The binder covered a largely helical surface of YfcL, a protein from Neptunomonas. Two asparagines and a pair of glutamates offered polar partners there, while a nonpolar patch lay near the end of the chain. The binder was an antibody Fv, with its VH and VL chains each numbered sequentially rather than by an antibody convention. Every structure and outcome described here came from prediction, and none was measured in a laboratory.

The target sequence, possibly a single domain of the protein: MPKTNGDTLYNWLLQQELQGDDDRRFYSSYLLGHVSLALADTEELPEQFIERLNQGLNDAIPDDKLSEKDIEGIHALLAEGLK

The starting design: VH: DVQLQESGPSLVKPSQTLSLTCSVTGDSDSVNYLSWIRKFPGNRLEYMGFVDDDGETFYNPSLKSRISITRDTSKNQYYLDLNSVTTEDTATYYCANEKFDYWGQGTLVTVSA VL: DIVLTQSPATLSVTPGNSVSLSCRASQSIVLFLHWYQQKSHESPRLLIKYLSLLASGIPSRFSGSGSGTDFTLSINSVETEDFGMYFCQQDFVDPKTFGGGTKLEIK

At the start, VL made most of the contacts. Its Val30 and Leu31 rested on target Ile50 and Asn54, its Ser52 hydrogen-bonded to Asn58, and its Phe32 and Phe92 covered the stretch from Leu78 to Lys83. VL Lys49 formed salt bridges with target Glu68 and Glu72, and VL Tyr50 and VH Lys99 also met Glu72. Below, binder residues carry a chain label, and the others belong to the target.

## Trial 1: VH 99, VL 31 and VL 53

Phenylalanine in place of VH Lys99, aspartate in place of VL Leu31 and tryptophan in place of VL Leu53 were together predicted to be very harmful. The lysine had lain against Glu72 and VL Leu31 against Asn54, while VL Leu53 had only grazed Asn58, Ile61, Ile71 and His75. The variant had no reliable binding position, so its contacts could not be read. Burying an aspartate or fitting a large indole may have been costly, but no single change could be blamed.

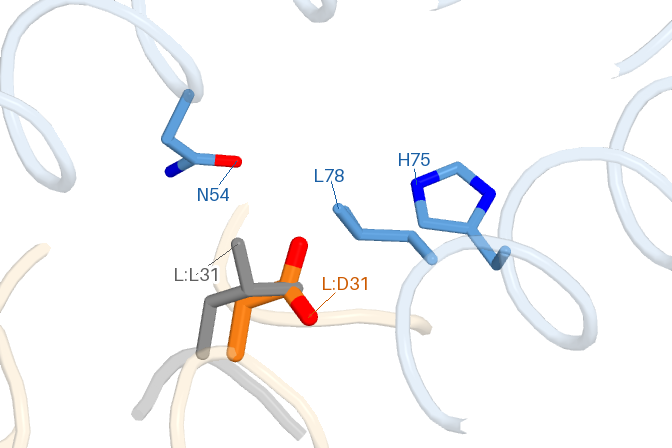
Aspartate in place of VL Leu31, overlaid on the earlier pose near Asn54, His75 and Leu78, with the old side chain gray, the new one orange and target residues blue. In every panel, a dashed line is a polar contact in that particular model; only those that persist from model to model count as bonds in the text.

## Trial 2: VL 52 and VL 53

With arginine in place of VL Ser52 and glycine in place of VL Leu53, the design came out far behind in the prediction. The serine's small hydroxyl had hydrogen-bonded to Asn58, and the leucine had made only light contact. No dependable pose emerged. A long, charged arginine may have fitted poorly where serine sat, although the glycine's part could not be separated.

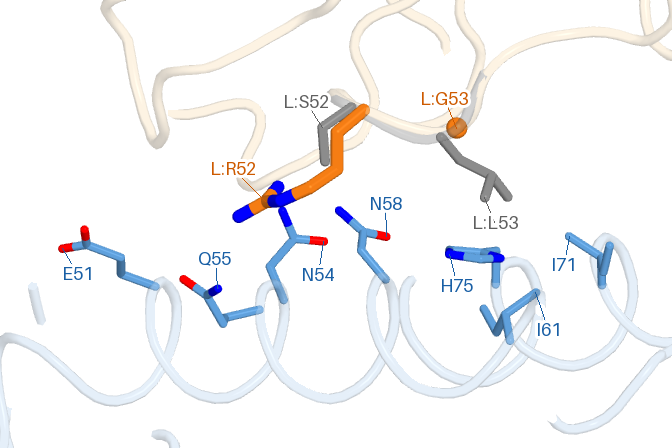
Arginine at VL 52 and glycine at VL 53, overlaid on the earlier pose near Asn54, Asn58 and Ile61.

## Trial 3: VL 32, VL 50 and VL 92

Asparagine in place of VL Phe32, glutamine in place of VL Tyr50 and valine in place of VL Phe92 were computed to be strongly unfavorable. VL Phe32 had covered Leu78, Ala79 and Leu82, VL Tyr50 had hydrogen-bonded to Glu72 and leaned on His75, and VL Phe92 had lain along Lys83. Removing these rings together probably took away too much packing surface, and the variant could not be placed with confidence.

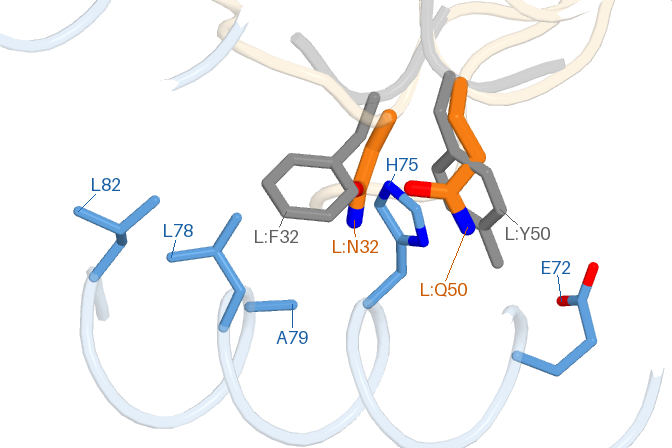
Asparagine at VL 32 and glutamine at VL 50, overlaid on the earlier pose near Glu72, His75, Leu78, Ala79 and Leu82.

## Trial 4: VL 31, VL 32 and VL 52

Methionine in place of VL Leu31, proline in place of VL Phe32 and alanine in place of VL Ser52 left the design far behind in the prediction. The old residues had engaged Asn54, the nonpolar patch and Asn58, respectively, and the new pose was uncertain. Proline lacks the reach of a phenyl ring, and alanine has no hydroxyl to offer Asn58, so either could have contributed.

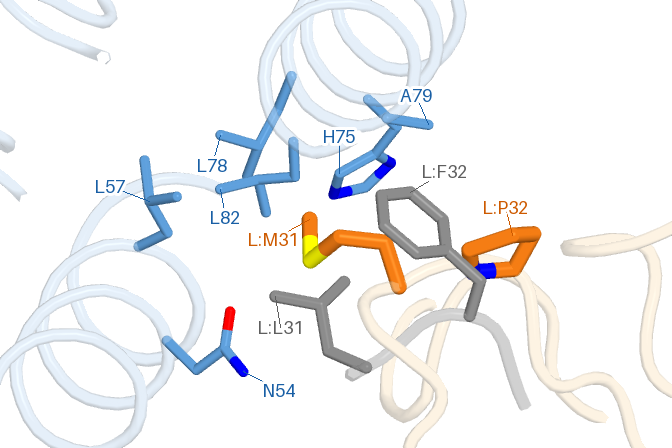
Methionine at VL 31 and proline at VL 32, shown with Asn54, His75, Leu78, Ala79 and Leu82.

## Trial 5: VL 51 and VL 53

Arginine in place of VL Leu51, with isoleucine in place of VL Leu53, was predicted to be very harmful. Both leucines had merely brushed the target, the first at Asn54 and the second around Ile61. No trustworthy pose remained, and such light contacts did not explain so large a loss.

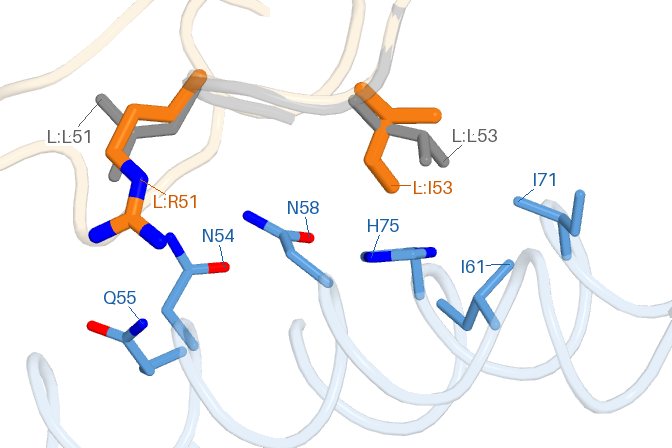
Arginine at VL 51 and isoleucine at VL 53, overlaid on the earlier pose near Asn54, Asn58 and Ile61.

## Trial 6: VH 99, VL 52 and VL 53

Arginine in place of both VH Lys99 and VL Ser52, with tyrosine in place of VL Leu53, was computed to be highly unfavorable. The VH change kept a positive charge at the position that had met Glu72, whereas the VL changes added bulk where serine had bonded to Asn58. The prediction again settled on no clear pose. Every variant lacking VL Ser52 had now fared badly, though always with other changes present.

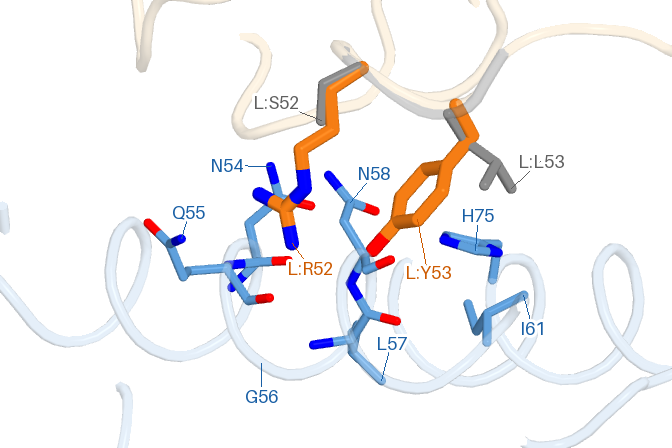
Arginine at VL 52 and tyrosine at VL 53, overlaid on the earlier pose near Asn54, Asn58, Ile61 and His75.

## Trial 7: VH 29, VH 30 and VL 92

Glutamate in place of VH Asp29, leucine in place of VH Ser30 and tryptophan in place of VL Phe92 came out ahead in the prediction. Neither VH position, both in CDR-H1, touched the target consistently before or after. The tryptophan kept the phenylalanine's packing and backbone hydrogen bond with Lys83 and also reached Ala79 and Leu82. VL Tyr50 gained a backbone hydrogen bond with Asn58. A broader ring on the nonpolar patch was the likeliest explanation, although it was not tested alone. All three changes entered the working design.

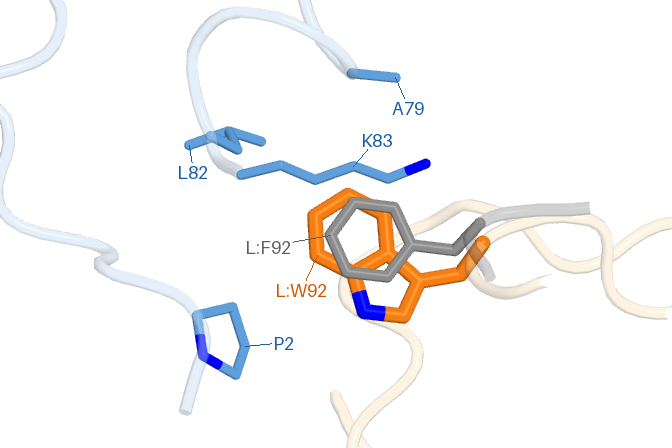
Tryptophan in place of VL Phe92, shown with Ala79, Leu82 and Lys83.

## Trial 8: VL 49 and VL 53

Against the new working design, arginine in place of VL Lys49 and glutamine in place of VL Leu53 were predicted to be very harmful. The lysine, a framework residue, had bridged Glu68 and Glu72, and the leucine by now rested on Ile61 and Pro62. The variant had no credible pose. Keeping the positive charge was not enough, perhaps because arginine's broader tip or glutamine's polar amide fitted poorly.

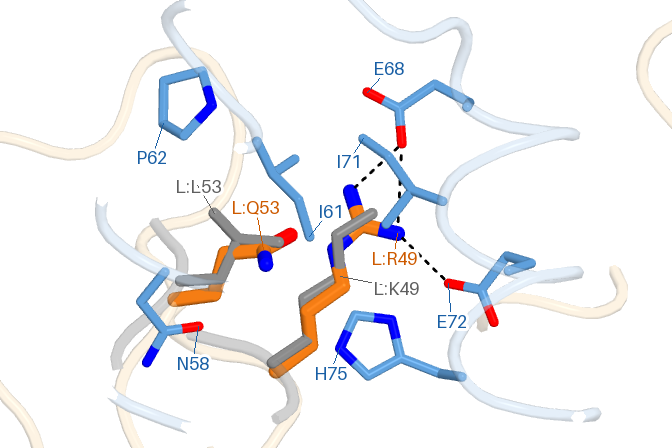
Arginine at VL 49 and glutamine at VL 53, shown with Ile61, Pro62, Glu68 and Glu72.

## Trial 9: VH 99 and VL 93

Phenylalanine in place of VH Lys99 and aspartate in place of VL Val93 were computed to be favorable. The ring lay against Glu72, as the lysine had, while VL 93 made no lasting contact in either form. A glutamate's methylene groups can support a ring, which may explain why no positive charge was needed here. The same phenylalanine had appeared in trial 1, which suggested that its companions had caused that loss. Both changes were kept, although VH Asp101 now sat close to the like charge of Glu68.

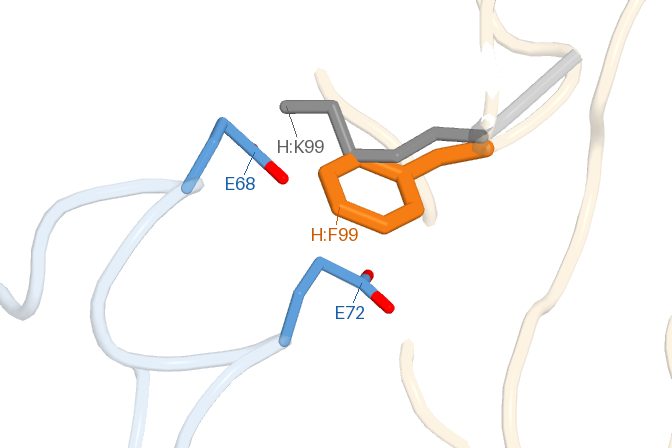
Phenylalanine in place of VH Lys99, shown with Glu68 and Glu72.

## Trial 10: VH 101

Asparagine in place of VH Asp101 was predicted to be helpful. The aspartate had held a negative charge near Glu68, whereas the neutral amide, of much the same size, only skimmed it. VH Phe99, in the same CDR-H3 loop, now packed against Glu68 too. The gain belonged to this single change and probably reflected relief of repulsion. It joined the working design.

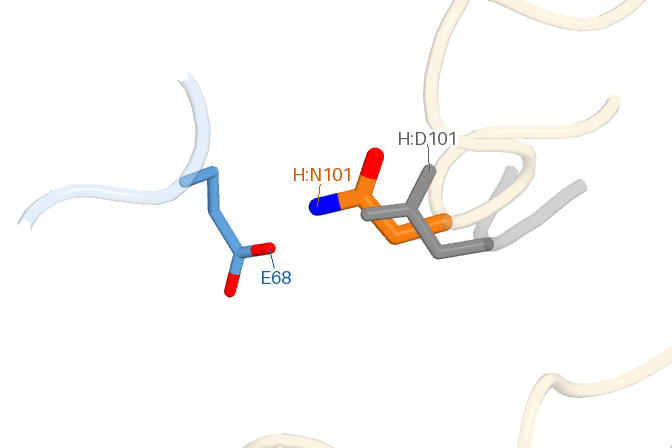
Asparagine in place of VH Asp101, shown with Glu68.

## Trial 11: VH 34, VH 102 and VL 91

Valine in place of VH Leu34, arginine in place of VH Tyr102 and serine in place of VL Asp91 were predicted to be harmless, but no better. None of these positions held a stable contact with the target in either version. VL Lys49 lost its salt bridge with Glu72 at no evident net cost. The working design stayed as it was.

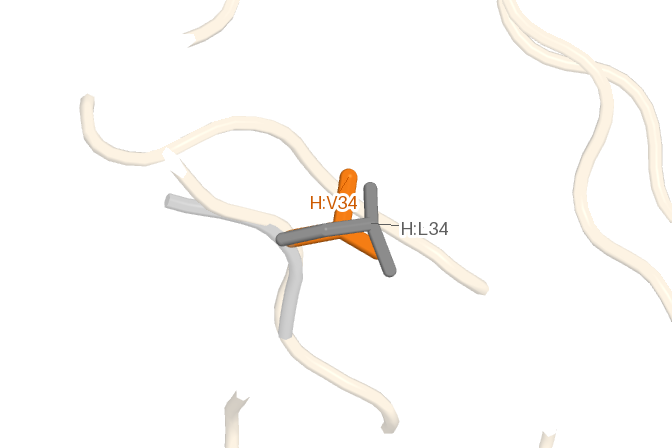
Valine in place of VH Leu34, with no target residue near enough to be drawn.

## Trial 12: VH 98 and VL 31

Proline in place of VH Glu98 and asparagine in place of VL Leu31 came out far behind in the prediction. VH 98 stayed clear of the target and the asparagine still met Asn54, but the binder shifted. VH Phe99 left Glu68 and Lys69, and VL Val30 left Ile50. New packing by VH Phe100 on Glu68 and VL Tyr50 on Ile71 did not compensate. Proline restricts the backbone and may have reshaped CDR-H3.

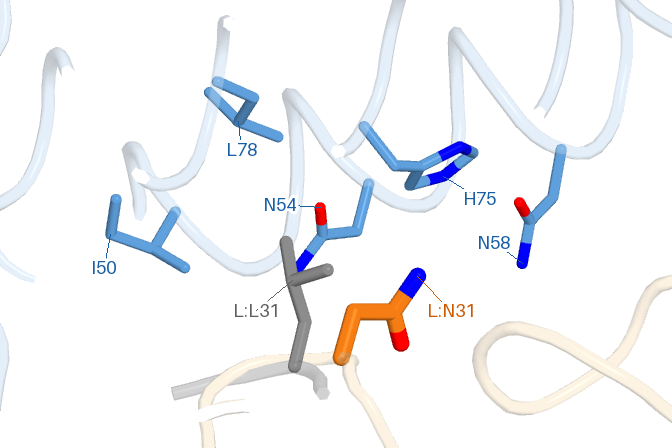
Asparagine in place of VL Leu31, shown with Ile50, Asn54 and Asn58.

## Trial 13: VL 49, VL 51 and VL 53

Methionine in place of VL Lys49, isoleucine in place of VL Leu51 and glycine in place of VL Leu53 came out about level in the prediction. Methionine gave up the salt bridges and only brushed Asn58 and Ile71, while isoleucine grazed Asn54 as leucine had. Glycine lost the packing on Ile61 and Pro62 and scarcely met Asn58, and VL Tyr50 lost its hold on Glu72. The contacts did not explain why these losses cost so little. Tolerance of glycine here cast more suspicion on the arginine in trial 2. The changes were not kept.

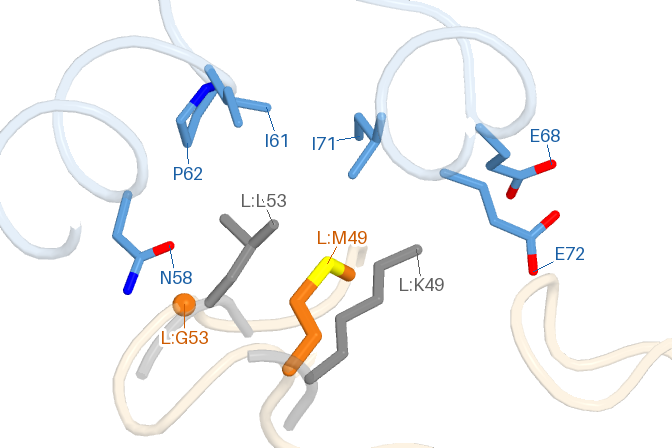
Methionine at VL 49 and glycine at VL 53, shown with Asn58, Ile61, Pro62, Glu68 and Glu72.

## Trial 14: VL 32

Leucine in place of VL Phe32 was computed to be strongly unfavorable. In the working design the ring lay against His75 and Ala79, whereas leucine hardly reached Ala79, and neighboring VL Leu31 lost its contact with Asn54. Nonpolar character alone was insufficient. The site seemed to need the ring's reach and flat face, consistent with the losses when asparagine or proline stood there.

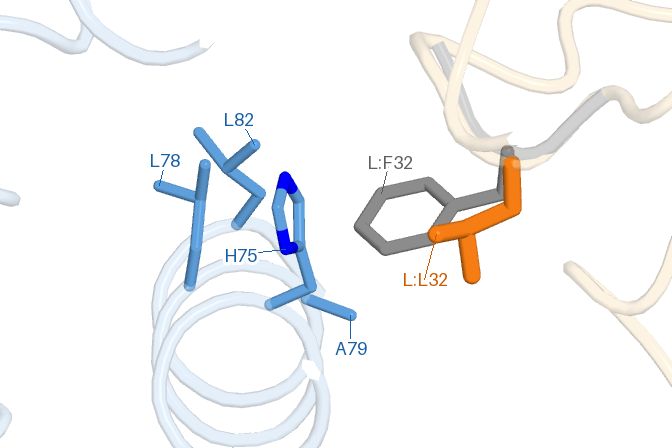
Leucine in place of VL Phe32, shown with His75, Leu78, Ala79 and Leu82.

## Trial 15: VL 31

On its own, asparagine in place of VL Leu31 was predicted to be harmful. It still lay against Asn54, but VL Val30 moved from Ile50 to Leu82. VL Lys49 lost its salt bridge with Glu72, and VL Tyr50 lost a backbone hydrogen bond with Asn54 while gaining contact with Ile71. Leucine's branched, nonpolar shape may have helped seat the surrounding loops. The loss was milder than in trial 12, suggesting that the proline had added harm there.

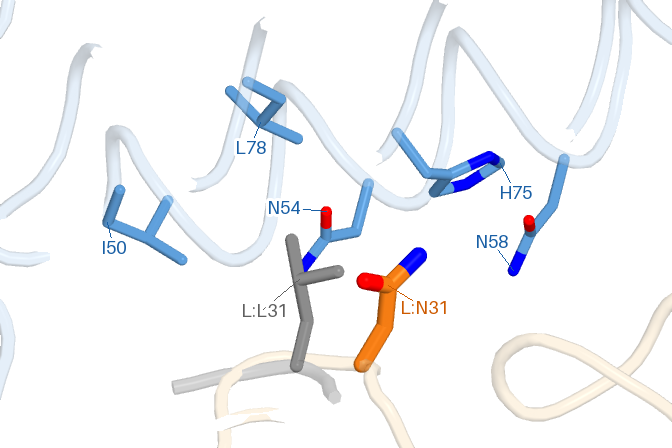
Asparagine in place of VL Leu31, shown with Ile50, Asn54, Asn58, His75 and Leu78.

## The resulting design

The best design was the one reached in trial 10. It carried VH Glu29, Leu30, Phe99 and Asn101 with VL Trp92 and Asp93, came out far ahead of the start in the prediction, and had a confidently modelled interface.

Its sequence: VH: DVQLQESGPSLVKPSQTLSLTCSVTGDSELVNYLSWIRKFPGNRLEYMGFVDDDGETFYNPSLKSRISITRDTSKNQYYLDLNSVTTEDTATYYCANEFFNYWGQGTLVTVSA VL: DIVLTQSPATLSVTPGNSVSLSCRASQSIVLFLHWYQQKSHESPRLLIKYLSLLASGIPSRFSGSGSGTDFTLSINSVETEDFGMYFCQQDWDDPKTFGGGTKLEIK

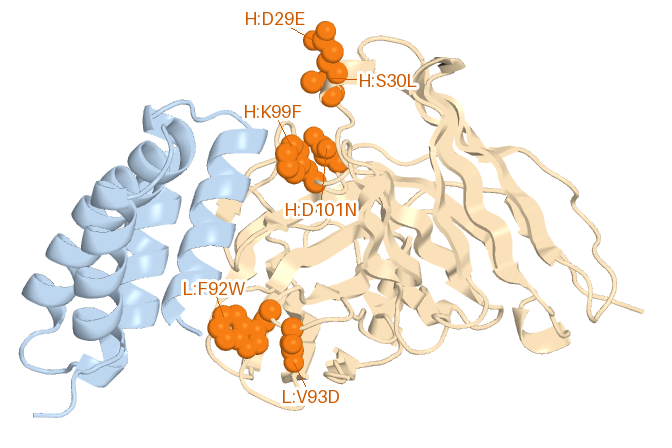
The whole final complex, with the target pale blue, the binder pale orange and side chains that differ from the start as orange spheres.

## What the target wanted

The predictions favored aromatic rings along the last helix and the chain's end: VL Phe32 on His75 and Ala79, VL Trp92 on Ala79, Leu82 and Lys83, VL Tyr50 on Glu72 and His75, and VH Phe99 on Glu68, Lys69 and Glu72. Of these, only VL Phe32 was tested alone. Near Glu68, they favored a neutral amide over an acid at VH 101. Toward Ile50, Asn54 and Asn58, they favored keeping nonpolar VL Val30 and Leu31 and, less certainly, the small hydroxyl of VL Ser52. The salt bridges of VL Lys49 and the packing of VL Leu53 were dispensable in one combination.

The clearest things to avoid were a smaller, nonaromatic side chain at VL 32, a polar one at VL 31 and a negative charge beside Glu68. Arginine at VL 49, 51 or 52 and proline at VH 98 were also suspect, having appeared only in combinations predicted to do much worse.